# A minibinder for a MaoC-like domain-containing protein

Our target is a MaoC-like domain-containing protein from Alphaproteobacteria: MQYSKMFFEDFKIGLVLKTESKKITKKEIISFAKNYDPQDFHIDEKKAKNGPFGTLVSSGFMTLGVSFTQFFETGVVKDTSMGAWGIDELRWTYPVYPDDELKSEVKVLEKKLSSKNPNKGTVRTLNTVTNQNNKVVMTWIANFLIKTKN

We start from this 94-residue minibinder: SVLEEVEELVADFLENHDLSDVPASKEVLRKARSLVPEDGPLSLTDEETNQNTRLIVAIIVARSAVRIGDPGGLREALEELRDKAREFAEERAQ

Let's look at the site. The target's strands offer hydrophobic side chains, including Leu109, Leu126 and Ile141, mixed with threonines and charged residues such as Glu110. Its loops contribute Glu89, Arg91, Thr93, Tyr94 and the stretch from Asn134 to Val136. The binder lays its third helix across this surface, while its second helix and a loop approach the target's Arg91.

The structures and effects I describe all come from computational predictions of the interface, not from measurements. Each variant carries two replacements in the binder and is compared with the best design so far, which I call the reference.

## The two ends of the third helix

We begin with aspartate in place of Glu47 and tyrosine in place of Arg67. Relative to the reference, this is predicted to be highly detrimental to binding. The original residues form salt bridges at opposite ends of the helix, Glu47 with the target's Lys135 and Arg67 with its Glu110. Aspartate has less reach and tyrosine has no positive charge, so both bridges may suffer, but the variant cannot be placed reliably on the target.

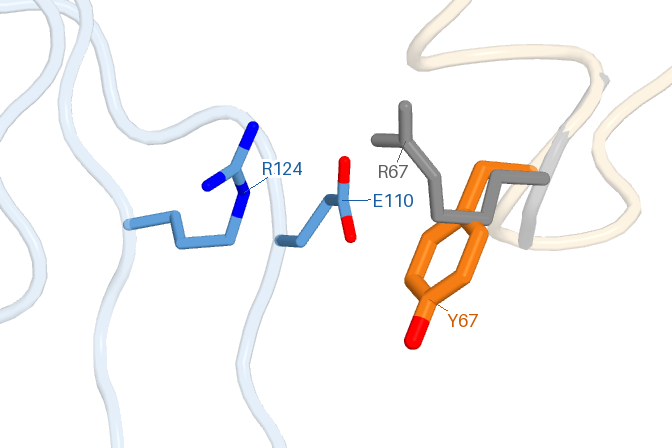
Tyrosine in place of Arg67, overlaid on the reference pose, with the old side chain gray, the new one orange, and target Glu110 and Arg124 blue. In every panel, a dashed line is a polar contact in that particular model; the text follows the consensus of the predictions, so the two can differ.

With glutamine in place of Glu47 and leucine in place of Arg67, the complex is predicted to be less stable. Again, no trustworthy arrangement emerges. Glutamine keeps the length of glutamate, and leucine offers a greasy surface, but neither is charged, so neither can rebuild the salt bridges to target Lys135 and Glu110.

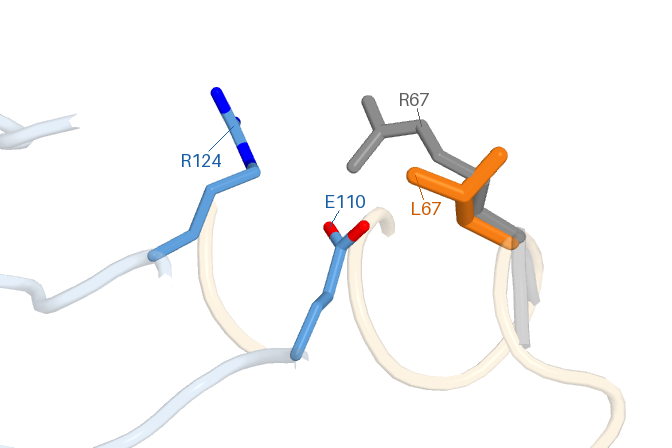
Leucine in place of Arg67, overlaid on the reference pose beside target Glu110 and Arg124.

Next come asparagine in place of Asp46 and serine in place of Thr49, for which we expect tighter binding than the reference. Early in the third helix, Asp46 has no steady partner, whereas asparagine rests against the target's Tyr94 and hydrogen bonds to it. Serine, like threonine before it, only grazes target Thr93. The contacts point toward the new amide, although we cannot separate the two replacements. Both go into the new reference.

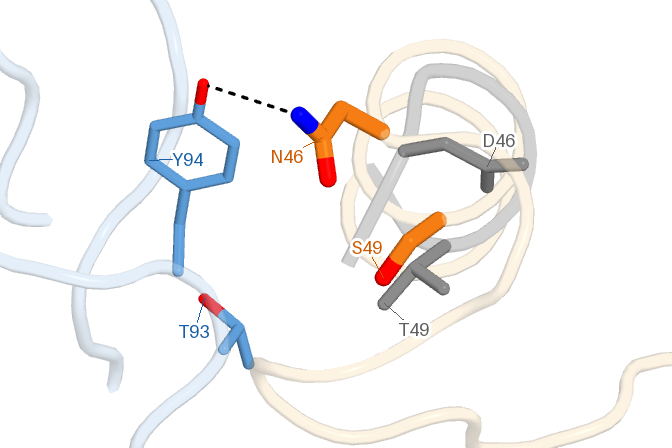
Asparagine in place of Asp46 and serine in place of Thr49, with target Thr93 and Tyr94.

## The binder's loop and the helix beside it

Serine in place of Glu38, with asparagine in place of Ser49, is expected to be detrimental to binding. In the binder's loop, the short, neutral serine gives up packing and a salt bridge with target Arg91. The asparagine gains a hydrogen bond to the backbone of target Thr93, but binder Ser64 loses one to the backbone of target Leu109. Apparently the gain does not cover the losses.

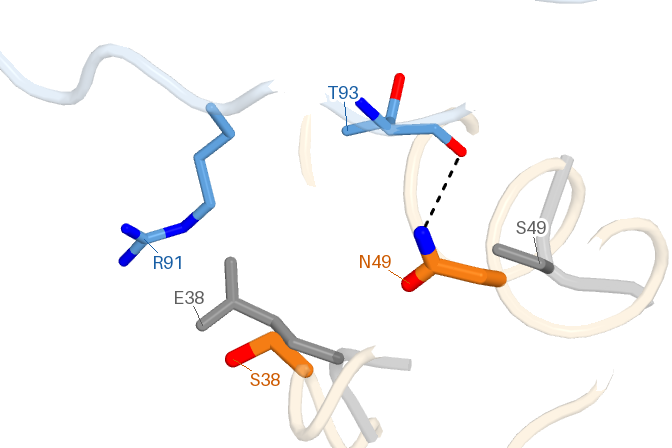
Asparagine in place of Ser49 and serine in place of Glu38, with target Arg91 and Thr93.

After we put alanine in place of Gly40 and asparagine in place of Arg54, the modelled complex is far less stable. In the reference, Arg54 lies against target Val136 and hydrogen bonds to the backbone of target Asn134, while Gly40 just brushes the target's Trp92 and Thr93. Asparagine may be too short, and alanine may restrict the loop, but the variant's placement is too uncertain to tell.

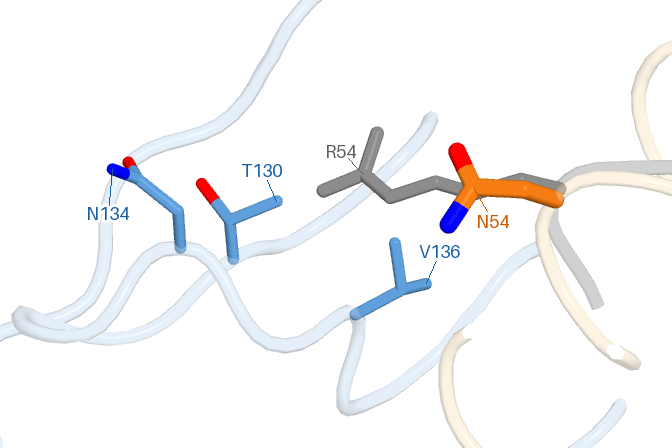
Asparagine in place of Arg54, with target Thr130, Asn134 and Val136.

Now consider lysine in place of Glu38 and serine in place of Arg67: the prediction is much looser binding. We have no dependable geometry, so we reason from the old contacts. Lysine puts a positive charge where glutamate pairs with target Arg91, and serine cannot supply arginine's salt bridge to target Glu110.

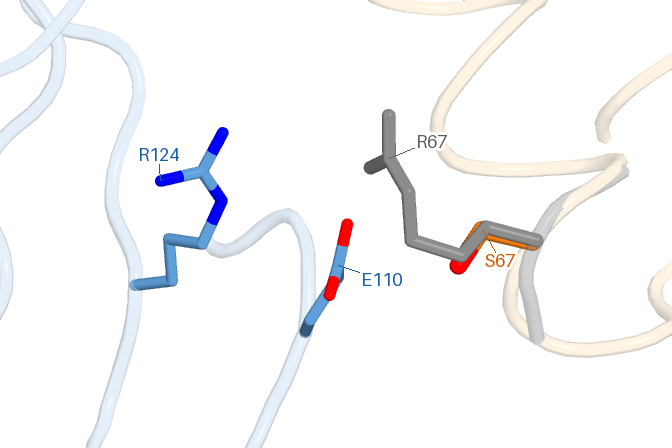
Serine in place of Arg67, with target Glu110 and Arg124.

## The middle of the helix and the target's strands

Alanine in place of Thr53, together with asparagine in place of Val57, is predicted to be highly beneficial for binding. Valine only skims the target's strands, whereas asparagine settles against target Leu126 and hydrogen bonds to Thr128. Alanine keeps threonine's contact with target Val136 while dropping the one with Thr93. Elsewhere, binder Ile60 now meets target Ile141, and binder Asn46 meets target Lys135.

Perhaps the smaller side chain lets the helix settle while the amide finds a polar partner, though the credit belongs to the pair. This variant becomes the reference.

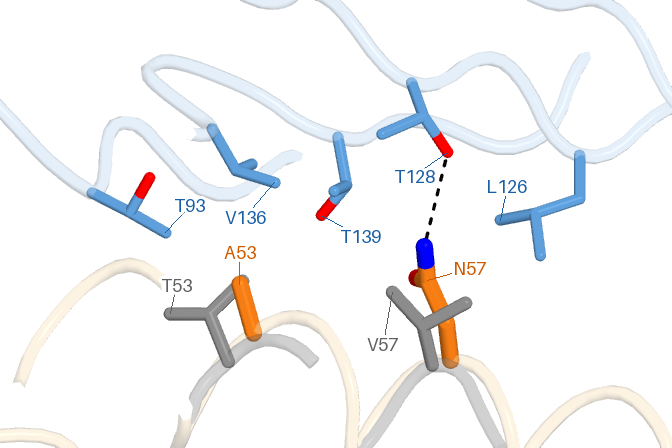
Alanine in place of Thr53 and asparagine in place of Val57, with target Thr93, Leu126, Thr128, Val136 and Thr139.

With alanine in place of both Asn57 and Ser64, the complex is computed to be far less stable. Those side chains hydrogen bond to the target's Thr128 and Glu110, respectively, and a methyl group can do neither job. That plausibly explains the loss, although we get no reliable picture of how this variant sits.

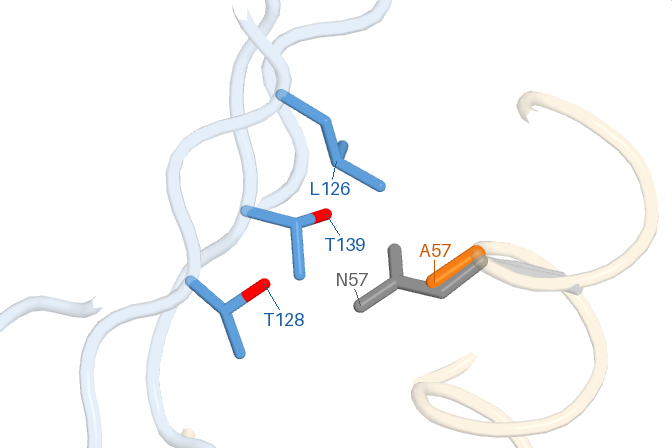
Alanine in place of Asn57, overlaid on the reference pose beside target Leu126, Thr128 and Thr139.

## Between the target's Tyr94 and Lys135

Take glutamate in place of Asn46 and lysine in place of Asn50: we expect much looser binding than the reference. Glutamate still leans on target Tyr94 and hydrogen bonds to it, but no longer packs against target Lys135. The new lysine loses Asn50's hydrogen bond to the backbone of target Val136 and lies against Lys135. The missing bond and the neighbouring positive charges could both contribute.

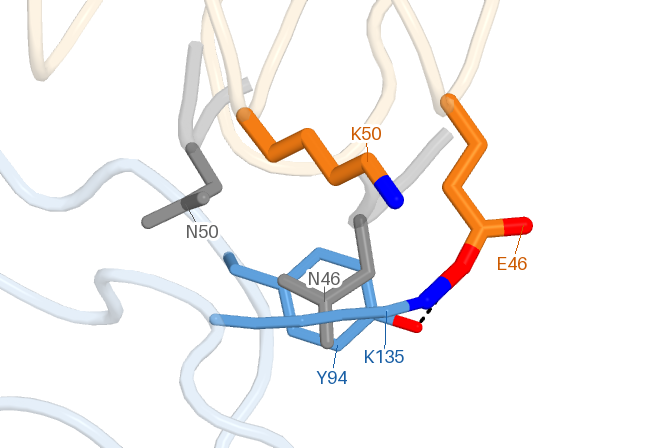
Glutamate in place of Asn46 and lysine in place of Asn50, with the old binder overlaid on the new pose beside target Tyr94 and Lys135.

Glutamine in place of Asn50, with glutamate in place of Arg63, is predicted to benefit binding. One carbon longer than asparagine, glutamine keeps the contact with target Lys135 and the bond to Val136, and adds packing against Tyr94 and Val136. Its backbone also hydrogen bonds to that of target Thr93, so one residue ties two loops together.

Glu63 is harder to rationalize, since it puts a negative charge near target Glu89, which Arg63 hardly contacts. However, Glu89 now gains a salt bridge with binder Arg33 and packing from binder Ile60. We carry both replacements forward.

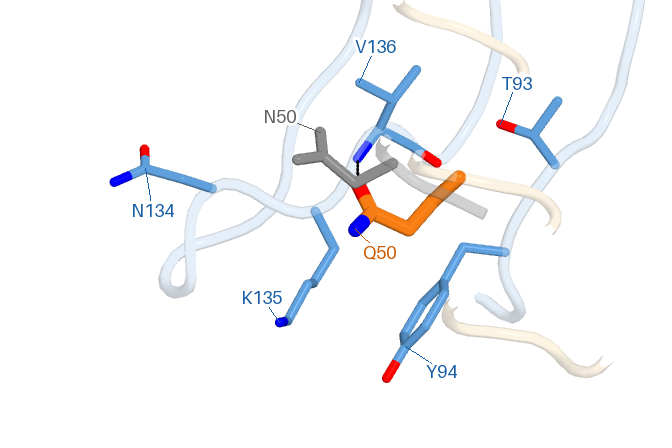
Glutamine in place of Asn50, with target Thr93, Tyr94, Asn134, Lys135 and Val136.

## Around the target's Thr128 and Val136

Once we have methionine in place of Arg33 and arginine in place of Asn57, the predicted complex is far less stable. Methionine cannot maintain the second helix's salt bridge to target Glu89, and arginine may be too large for asparagine's spot by target Leu126 and Thr128. Both ideas are inferences, because the binder's position is unresolved.

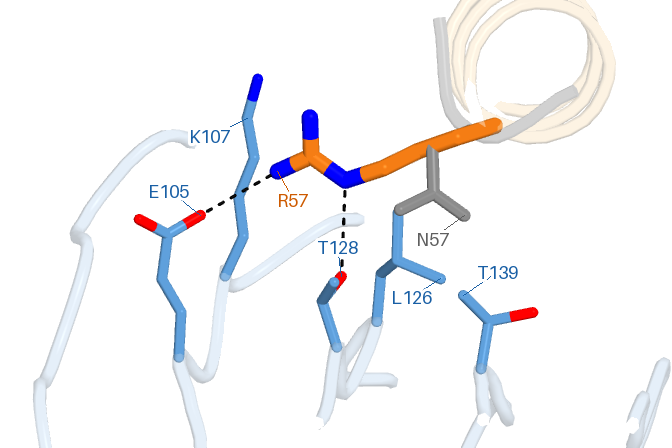
Arginine in place of Asn57, with target Glu105, Lys107, Leu126, Thr128 and Thr139.

Aspartate in place of Glu47, with phenylalanine in place of Arg54, is expected to harm binding relative to the reference. Neither newcomer finds a lasting partner. Aspartate keeps the charge but loses the bridge to target Lys135, which suggests that reach matters. The phenylalanine ring cannot donate arginine's hydrogen bond to the backbone of target Asn134, and it also loses the packing against Val136. New contacts elsewhere, including binder Ile56 against target Arg91, apparently fail to compensate.

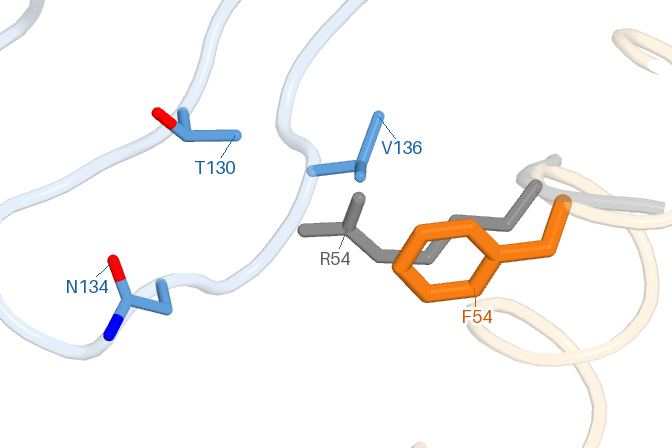
Phenylalanine in place of Arg54, with target Thr130, Asn134 and Val136.

For alanine in place of Ser49 and glutamate in place of Asn57, the prediction is much looser binding. In the current reference, Ser49 hydrogen bonds to the backbone of target Thr93, and alanine loses that bond. Binder Gln50 and Arg54 also lose their bonds to target Thr93 and Asn134. Glutamate keeps the bond to target Thr128 and actually packs more widely, reaching Thr139, but partly burying a charge may be costly.

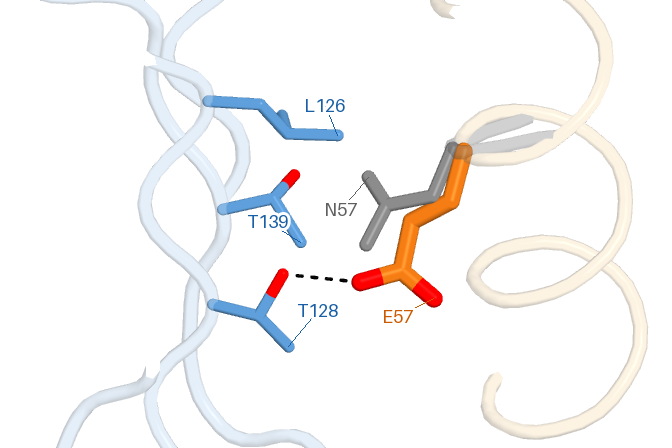
Glutamate in place of Asn57, with target Leu126, Thr128 and Thr139.

With glutamate in place of Gln50 and lysine in place of Ala53, the modelled complex is much less stable. Glutamate holds on to the target's Lys135 and Val136 but lets go of its Thr93 and Tyr94. Lysine trades alanine's contact with target Val136 for contacts with Arg91 and Thr139, including a hydrogen bond to the latter. Its bulk, and its charge beside an arginine, may outweigh those additions.

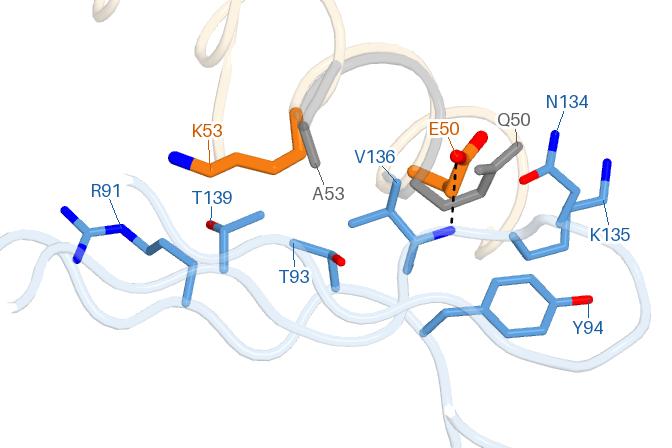
Glutamate in place of Gln50 and lysine in place of Ala53, with target Arg91, Thr93, Tyr94, Lys135, Val136 and Thr139.

Now take phenylalanine in place of Gln50 and aspartate in place of Asn57: we expect far looser binding. The ring touches the same target residues, Tyr94, Lys135 and Val136, but the hydrogen bonds to the target's backbone disappear. Aspartate reproduces asparagine's contacts with target Leu126 and Thr128, so any cost there is not visible in the contacts and may come from its charge.

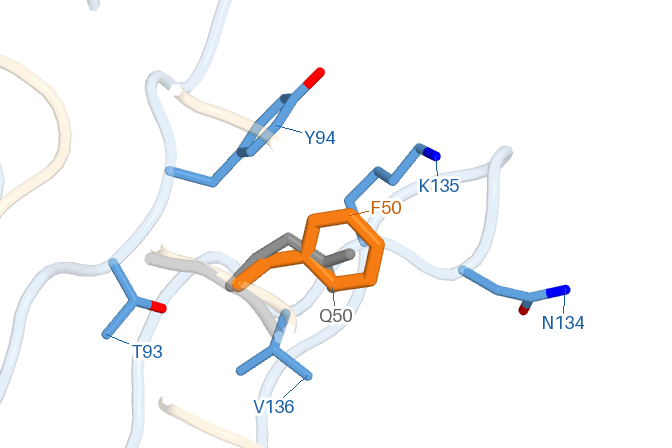
Phenylalanine in place of Gln50, with target Thr93, Tyr94, Asn134, Lys135 and Val136.

## Around the target's Arg91

Proline in place of Glu38, with asparagine in place of Arg54, is predicted to be detrimental to binding. Proline rests against target Arg91 but offers no salt bridge. Asparagine scarcely reaches target Val136 and loses arginine's bond to the backbone of Asn134. At both positions, a shorter, neutral side chain gives up a polar interaction, which probably explains the result.

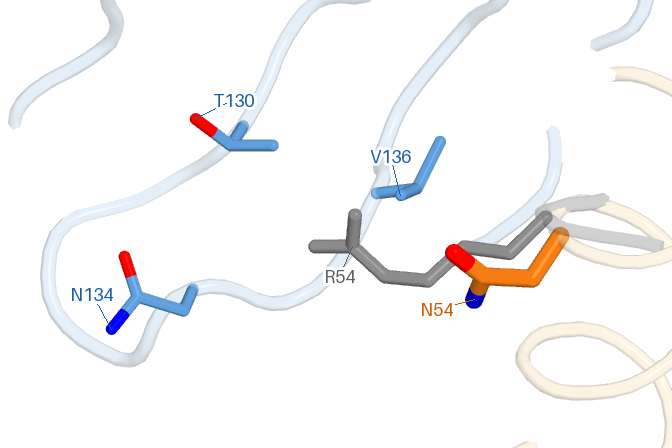
Asparagine in place of Arg54, with target Thr130, Asn134 and Val136.

With isoleucine in place of Arg33 and tyrosine in place of Glu38, the complex is computed to be far less stable. Isoleucine makes no consistent contact, and tyrosine only lies against target Arg91, so the salt bridges to Glu89 and Arg91 are both gone. Binder Ile60 also leaves target Glu89, and binder Gln50 loses its backbone bond to target Thr93. Packing seems a poor substitute for paired charges here.

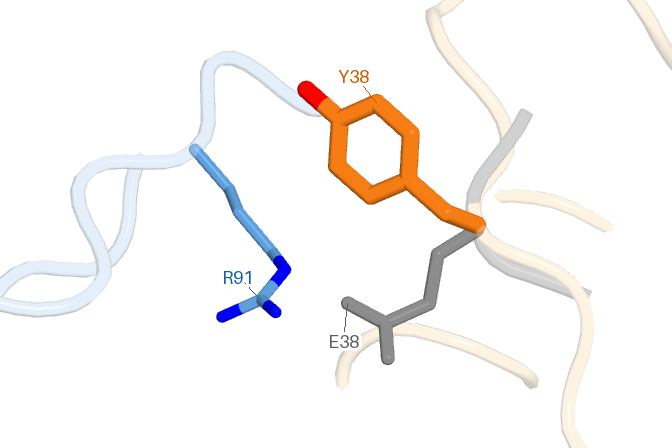
Tyrosine in place of Glu38, with target Arg91.

## The interface as a whole

The best design carries asparagine in place of Asp46, serine in place of Thr49, glutamine in place of Asn50, alanine in place of Thr53, asparagine in place of Val57 and glutamate in place of Arg63. It is predicted to bind far better than the starting design.

Here is its sequence: SVLEEVEELVADFLENHDLSDVPASKEVLRKARSLVPEDGPLSLTNEESQQNARLINAIIVAESAVRIGDPGGLREALEELRDKAREFAEERAQ

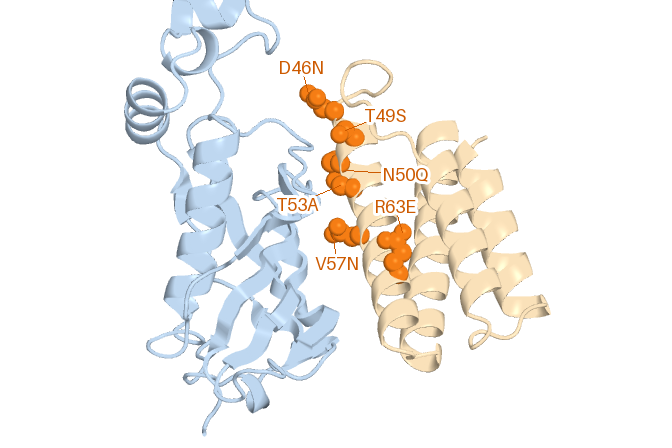
The whole final complex, with the target pale blue, the binder pale orange, and side chains that differ from the start as orange spheres.

So what does this target want? Because the replacements come in pairs, each preference is an inference. At the centre, the predictions favor neutral amides that both pack and hydrogen bond: binder Gln50 between the target's loops, and binder Asn57 at target Leu126 and Thr128. Nearby, they favor a small residue at binder position 53, Ser49 facing the backbone of target Thr93, and Asn46 against target Tyr94.

Around that centre, they favor long, charged side chains. Binder Arg33, Glu38, Glu47 and Arg67 pair with target Glu89, Arg91, Lys135 and Glu110, respectively, while binder Arg54 reaches the backbone of target Asn134. Binder Ser64 adds a hydrogen bond to target Glu110. The binder's Ile60, Val61 and Ile68 supply packing, though no variant tests them.

The predictions argue against shortening or neutralizing the salt bridge partners, and against charge or bulk at binder positions 50, 53 and 57. They also disfavor trading a hydrogen bond or salt bridge for an aromatic ring, even one that touches the same target residues.